Q: The target is the 4'-phosphopantetheinyl transferase domain-containing protein from Clavibacter michiganensis.

Target sequence: MLPEGCGLSVSISHTDTWIAVAVSSSPSCGVDVQSPVDPARFPPVILESFLPPGWIGHLDRGPDPTRRFTRMWASVEAGLKWHGTGFAVGVDALAWRTDGRGSSVTDPATGRSARILVHDLDDGSALAFATAPCAPHEVEVGTLRDRLRLPDETPRSPASPTLPGRGTP

Starting binder: MSSRWEVRDFVLRRVSPDVRIGTITAENLETGERKPILLVFDDRPIPDAAIRRIAALFEEIFRRKNGEGIDELDPEELEAIRRLAR

Predicted starting complex, target first:
Amino acid sequence: MLPEGCGLSVSISHTDTWIAVAVSSSPSCGVDVQSPVDPARFPPVILESFLPPGWIGHLDRGPDPTRRFTRMWASVEAGLKWHGTGFAVGVDALAWRTDGRGSSVTDPATGRSARILVHDLDDGSALAFATAPCAPHEVEVGTLRDRLRLPDETPRSPASPTLPGRGTP
Amino acid sequence: MSSRWEVRDFVLRRVSPDVRIGTITAENLETGERKPILLVFDDRPIPDAAIRRIAALFEEIFRRKNGEGIDELDPEELEAIRRLAR
Repeated sequence: MLPEGCGLSVSISHTDTWIAVAVSSSPSCGVDVQSPVDPARFPPVILESFLPPGWIGHLDRGPDPTRRFTRMWASVEAGLKWHGTGFAVGVDALAWRTDGRGSSVTDPATGRSARILVHDLDDGSALAFATAPCAPHEVEVGTLRDRLRLPDETPRSPASPTLPGRGTP
Repeated sequence: MSSRWEVRDFVLRRVSPDVRIGTITAENLETGERKPILLVFDDRPIPDAAIRRIAALFEEIFRRKNGEGIDELDPEELEAIRRLAR
């Protein structure tokens, strides 16, 4: 096969339900899939140590703090994987931003940045993906149901060796 | 030891200007357990044929590991994934 000059980066995350594999042409990327985490189960000092400064204050500002925290946790994990730094050192060493559209992380030592995009999965899990910013382009919006097949919506089909779409040209 | 994992579905969707998500559903034919595998790509072009080859590679890895230990791919498996985009 080709030498390592092919240039893809890979990040992997899993829960009991999901396996997520990110593949990017950028030199690095990060992915995290996170089962729902209720922030009320943790002392505030633990939450503050995991999240960027100021993020914990947003948990009380709207409905569904479990969903909001789960998305934040997944975002931090994805960003740290993109950067390749250990959790405690990486959170404090990096510059994090969040707004109503998404998150980003910047390494102030190098100026490298990643955008962090987060998607809700049907079981309340969050999927976060950190990758280098791309040039602007047009967006097509669709429904999440049409875009993902999830286990609770996929019919079970026992005992058939015929598999769809193995892509033999 | 022996795995009866098979791929049931493959669906690819663009979910934002920067991200495409492909979903592969693997099913254990002995237990009926299902595990979705989410393939996440940025907006840079990766041909559909490469995405299908990545899916096939993960089916083989998943079958070989009997659905366990997928979170720690060894360097050879990671290298094989890295080579598929070309």

A: All structures and binding effects here are predicted by computation, not measured in a laboratory.

Q: The first step is Asp42Glu, in the binder's fourth strand. The aspartate contacts target Phe129 and hydrogen-bonds to Ser24 and Thr131. What happens?

A: Predicted binding is reduced, so Asp42 stays. The binder shifts, and glutamate bonds with target Val23, Ser24 and Ser25 but leaves Phe129 and Thr131. The longer side chain may fit that spot poorly.

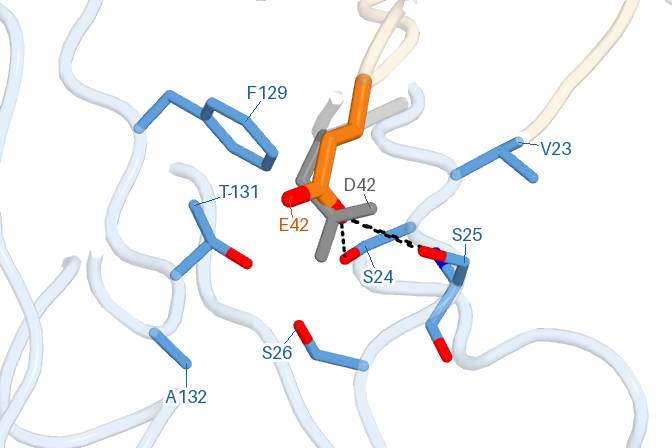
Asp42Glu near target Ser24, Phe129 and Thr131, with the old side chain gray, the new one orange and target residues blue. Throughout, dashed lines are the polar contacts of just the one model drawn; only those that persist from model to model count as bonds in the text.

Q: What about Leu29Phe, Leu38Tyr, Arg52Lys and Arg82Lys together? Strand residue Leu38 lies against target Trp18, Ala20 and Leu121, Arg82 grazes Cys6 and Leu8, and the other two have no stable contact.

A: The set is predicted to be severely damaging and is dropped. No reliable complex emerges. Tyrosine may crowd the hydrophobic site around Leu38, but no substitution can be singled out.

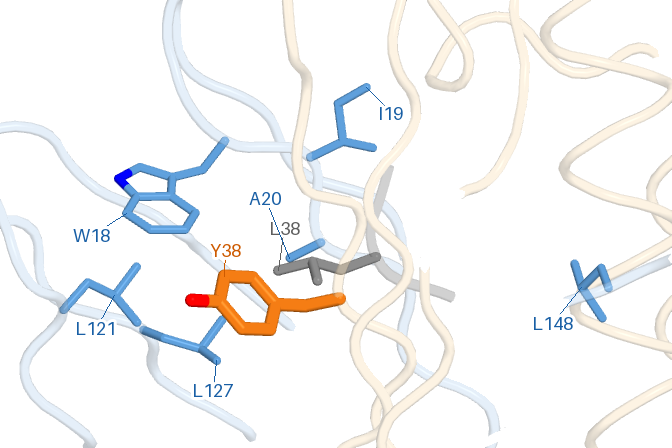
Leu38Tyr beside target Trp18, Ala20 and Leu121.

Q: And Pro36Ile, in the fourth strand? The proline rests on target Trp18 and pairs its backbone with Ile19.

A: Predicted binding is improved, and this becomes the baseline. Isoleucine keeps both contacts and adds a backbone hydrogen bond to target Thr17. Unlike proline, it has an amide hydrogen to donate, which probably extends the strand pairing.

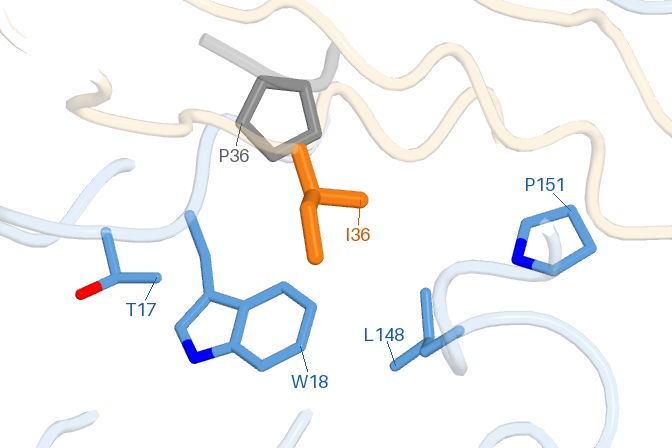
Pro36Ile beside target Thr17 and Trp18.

Q: How does Gly69Asp fare, in a binder loop with no lasting target contact?

A: It is superior by the score and joins the baseline. The aspartate makes no steady contact either, though the binder shifts and its Arg44 bonds to the backbone of target Pro133. The contacts offer no clear explanation.

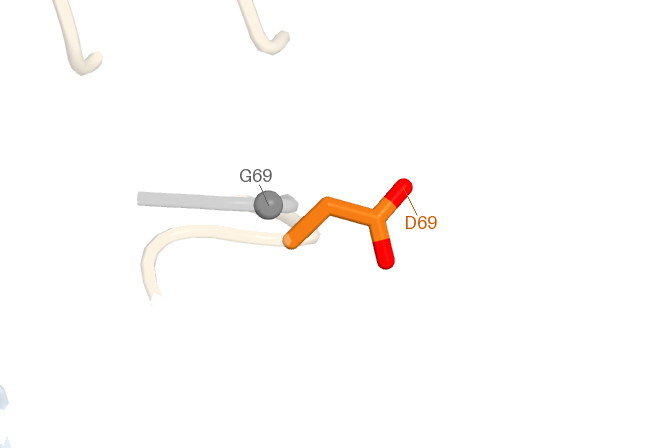
Gly69Asp, with the old binder overlaid on the new pose and no target residue near enough to draw.

Q: Next come Ile36Val and Phe41Arg. Ile36 touches target Thr17, Trp18 and Ile19, while Phe41, on the same strand, covers Val23.

A: Predicted binding is sharply reduced, and neither is kept. Valine preserves the contacts at 36, but arginine only brushes target Val23, and binder Ile54 loses that residue too. A charge replacing hydrophobic cover is the likelier cause, though it is not isolated.

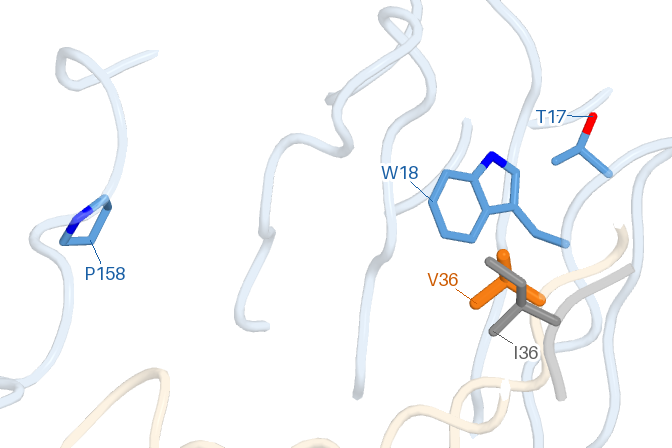
Ile36Val beside target Thr17 and Trp18.

Q: What does Leu39Arg do? This strand leucine sits against target Val21.

A: It is predicted to be highly damaging, so leucine remains. No dependable binding arrangement is found, plausibly because a long, charged side chain cannot settle against the nonpolar valine.

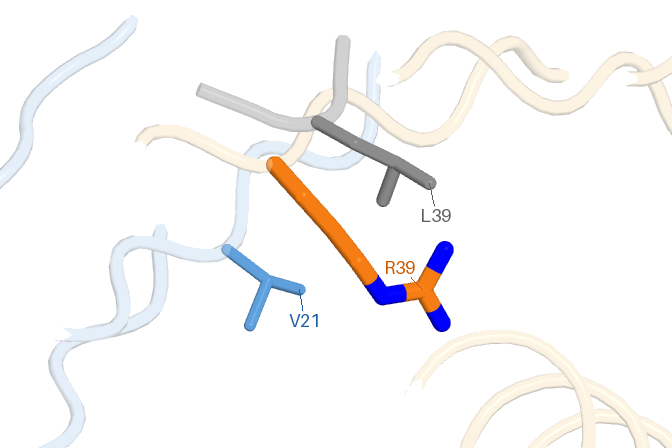
Leu39Arg beside target Val21.

Q: Suppose Ile36Pro replaces the isoleucine that pairs with target Thr17 and Ile19 and touches Trp18?

A: The variant is inferior by the score and is set aside. Proline holds Trp18 and Ile19 but loses the Thr17 bond, supporting the idea that the amide hydrogen matters.

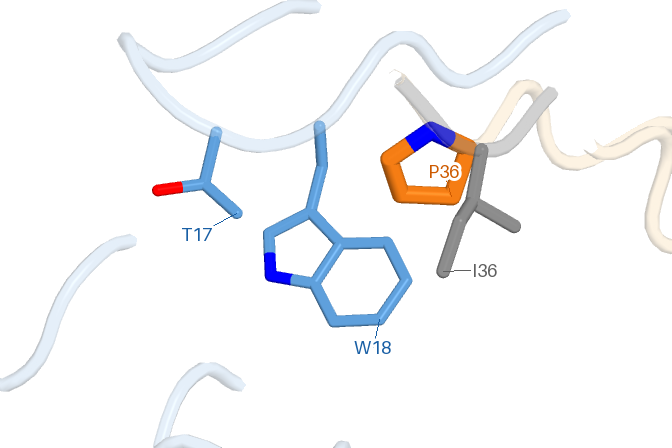
Ile36Pro near target Thr17 and Trp18, with the old binder overlaid on the new pose.

Q: And Ile36Leu, replacing that same isoleucine beside target Trp18?

A: Predicted binding is reduced, and Ile36 stays. Leucine retains Trp18 and both backbone pairings, so the Thr17 bond is not the whole story. Isoleucine's branching next to the backbone may favor the strand shape.

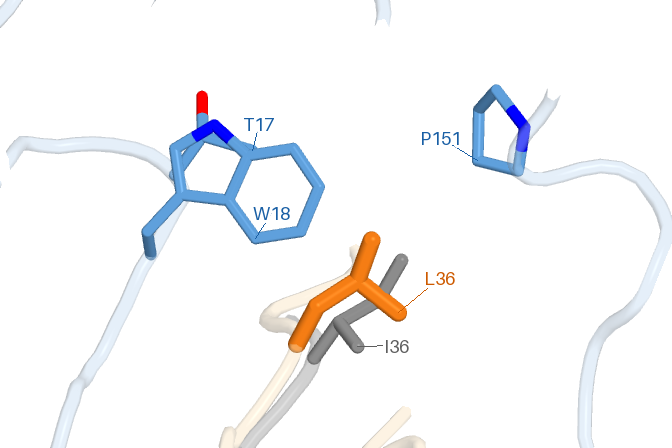
Ile36Leu near target Thr17 and Trp18, with the old binder overlaid on the new pose.

Q: What of Asp42Ile with Ile46Leu? Asp42 contacts target Ser24, Phe129 and Thr131, and loop residue Ile46 touches Leu8.

A: The pair is predicted to be advantageous, and both enter the baseline. Ile42 lies against the same three target residues and pairs its backbone with Val23, while Leu46 has no steady contact. Glutamate also made the Val23 bond, so nonpolar contact with Phe129 seems a better explanation, although the credit cannot be divided.

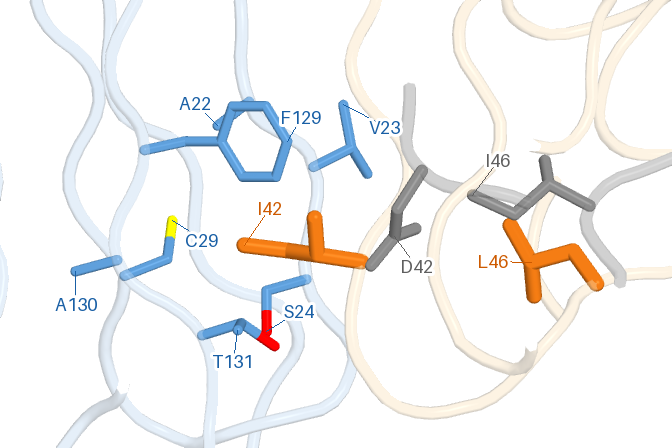
Asp42Ile and Ile46Leu, with target Val23, Ser24, Phe129 and Thr131.

Q: This step combines Arg44Val, Ala56Asp, Phe58Tyr and Glu72Arg. Loop residue Arg44 bonds through its backbone to target Ser25, helix residue Phe58 meets Val21, Glu72 skims Ile12, and Ala56 has no regular contact.

A: Predicted binding is improved, and all four are carried forward. Val44 settles on target Ser24, while the backbones of binder Ile42 and Asp43 bond to Ser24 and Ser25. The other three positions keep much the same contacts. A better-seated loop may be responsible, but this step alone cannot establish that.

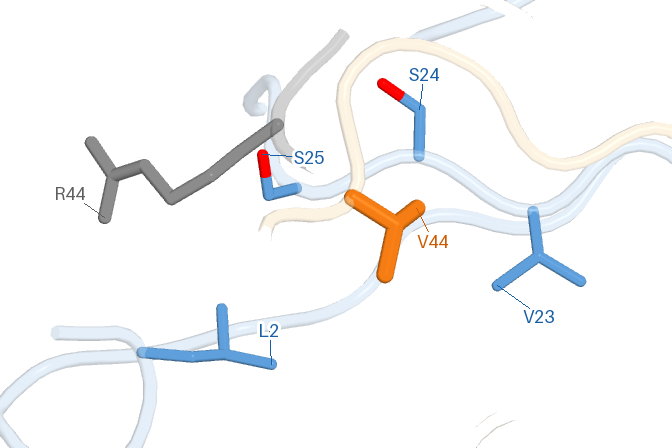
Arg44Val near target Ser24 and Ser25, with the old binder overlaid on the new pose.

Q: How about Val15Ala, in the binder's second strand, where valine just reaches target Leu144?

A: Predicted binding is essentially unchanged, and the baseline stands. Alanine nestles against Leu144, suggesting that either small side chain serves.

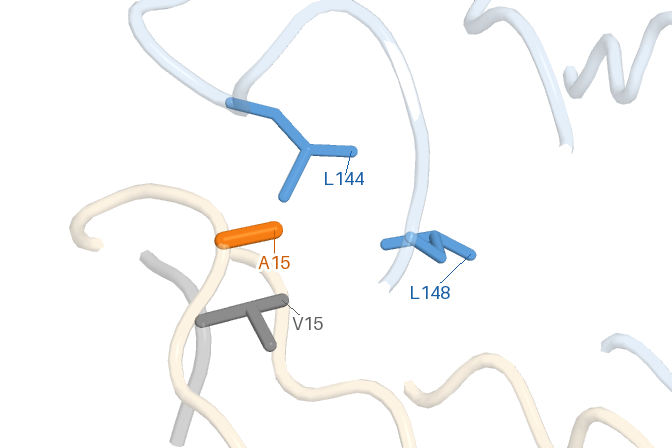
Val15Ala beside target Leu144 and Leu148.

Q: And neighboring Ser16Asn? The serine lightly touches target Val139 and Leu144.

A: It is predicted to be tolerated, with no real gain, and is not adopted. Asparagine instead grazes target Leu117 and Glu138, so this position probably contributes little.

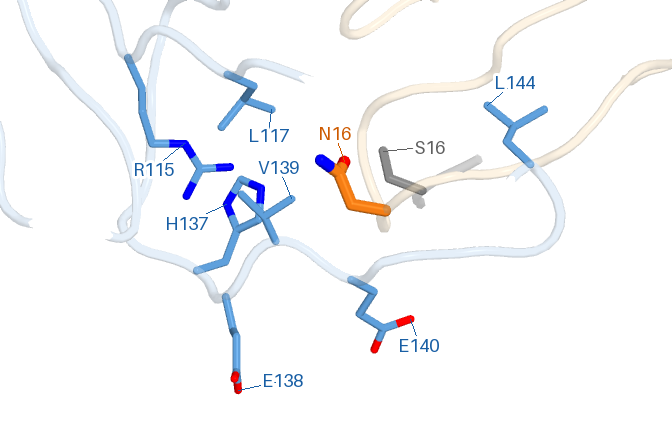
Ser16Asn among target Leu117, Glu138, Val139 and Leu144.

Q: What follows from Val44Leu with Arg82Glu? Val44 rests on target Ser24, and Arg82, in the second helix, touches Leu8 and bonds to its backbone.

A: Predicted binding is about unchanged, so the baseline holds. Leu44 moves onto target Ser25, while Glu82 keeps both Leu8 interactions and adds Gly7. Neither seems to disturb much, though opposing effects could cancel.

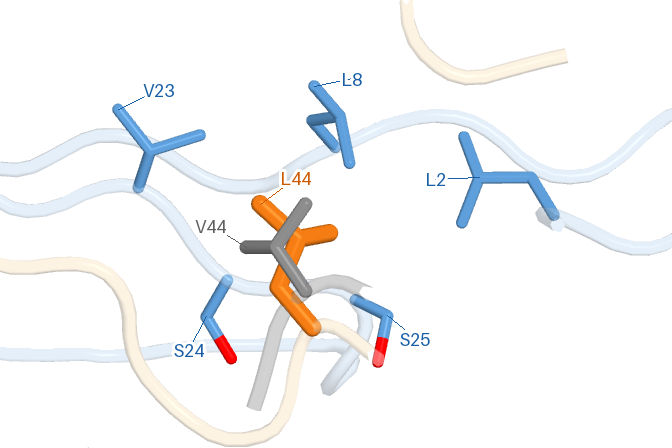
Val44Leu near target Ser24 and Ser25.

Q: What if Val44Arg alone replaces the valine on target Ser24?

A: It is far inferior by the score, and valine stays. Arginine finds no stable contact, the backbone bonds from binder Ile42 and Asp43 disappear, and binder Pro45 leaves target Leu2. A nonpolar residue apparently helps seat this loop, suggesting that Val44 contributed to the earlier gain.

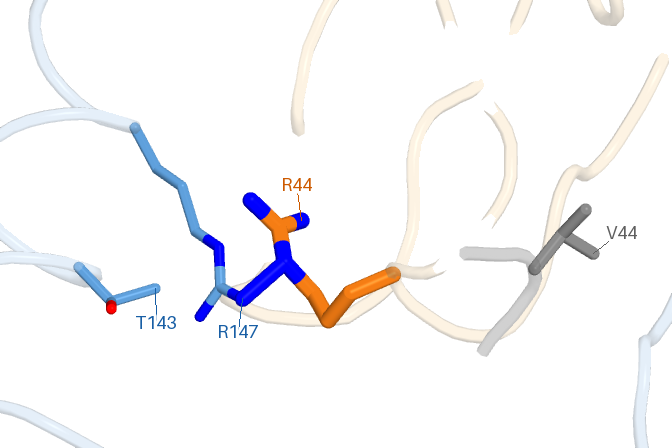
Val44Arg with target Thr143 and Arg147, the old binder overlaid on the new pose.

Q: And Ile54Val with Leu78Gln, one in each binder helix? Ile54 faintly touches target Leu8, and Leu78 leans on Val10.

A: The pair is predicted to be damaging and is discarded. Neither new residue holds a target contact. Losing hydrophobic cover on Val10 is a plausible cause, though the smaller residue at 54 may also matter.

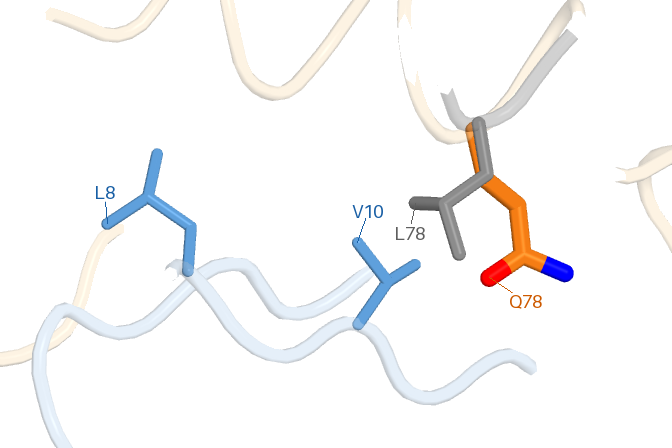
Leu78Gln near target Leu8 and Val10.

Q: Which design is best overall?

A: The baseline carrying Pro36Ile, Asp42Ile, Arg44Val, Ile46Leu, Ala56Asp, Phe58Tyr, Gly69Asp and Glu72Arg. Its predicted binding is greatly improved over the start, and its interface is modelled with confidence.

Its sequence: MSSRWEVRDFVLRRVSPDVRIGTITAENLETGERKIILLVFIDVPLPDAAIRRIADLYEEIFRRKNGEDIDRLDPEELEAIRRLAR

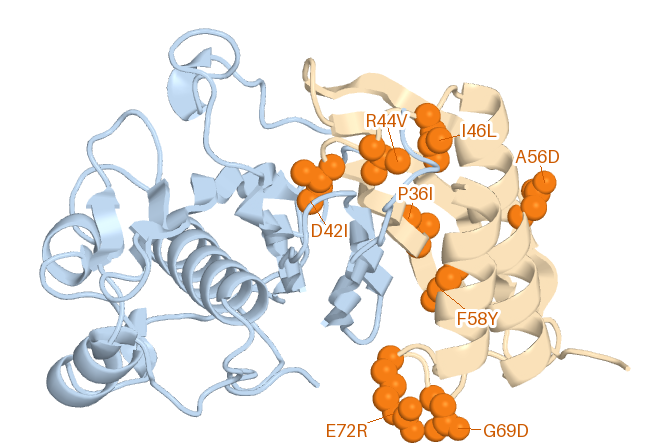
The whole final complex, with the target pale blue, the binder pale orange and side chains that differ from the start as orange spheres.

Q: What does this target want from a binder?

A: The predictions favor a strand whose positions 36, 38, 40 and 42 pair backbones with target Thr17, Ile19, Val21 and Val23. Its side chains are hydrophobic: Ile36 and Leu38 on target Trp18, Leu39 on Val21, Phe41 on Val23, and Val40 and Ile42 on Phe129. Just beyond it, position 44 favors valine, or perhaps leucine, near target Ser24 and Ser25.

The binder's helices add nonpolar cover, with Tyr58 on target Val21, Phe62 on Ile19, Leu78 on Val10 and Ala85 on Leu8. Binder positions 15 and 16 appear forgiving.

The predictions disfavor proline or leucine at 36, glutamate at 42, and especially arginine at 39 or 44. Tyrosine at 38, arginine at 41 and glutamine at 78 also look risky, though each appears only alongside other substitutions.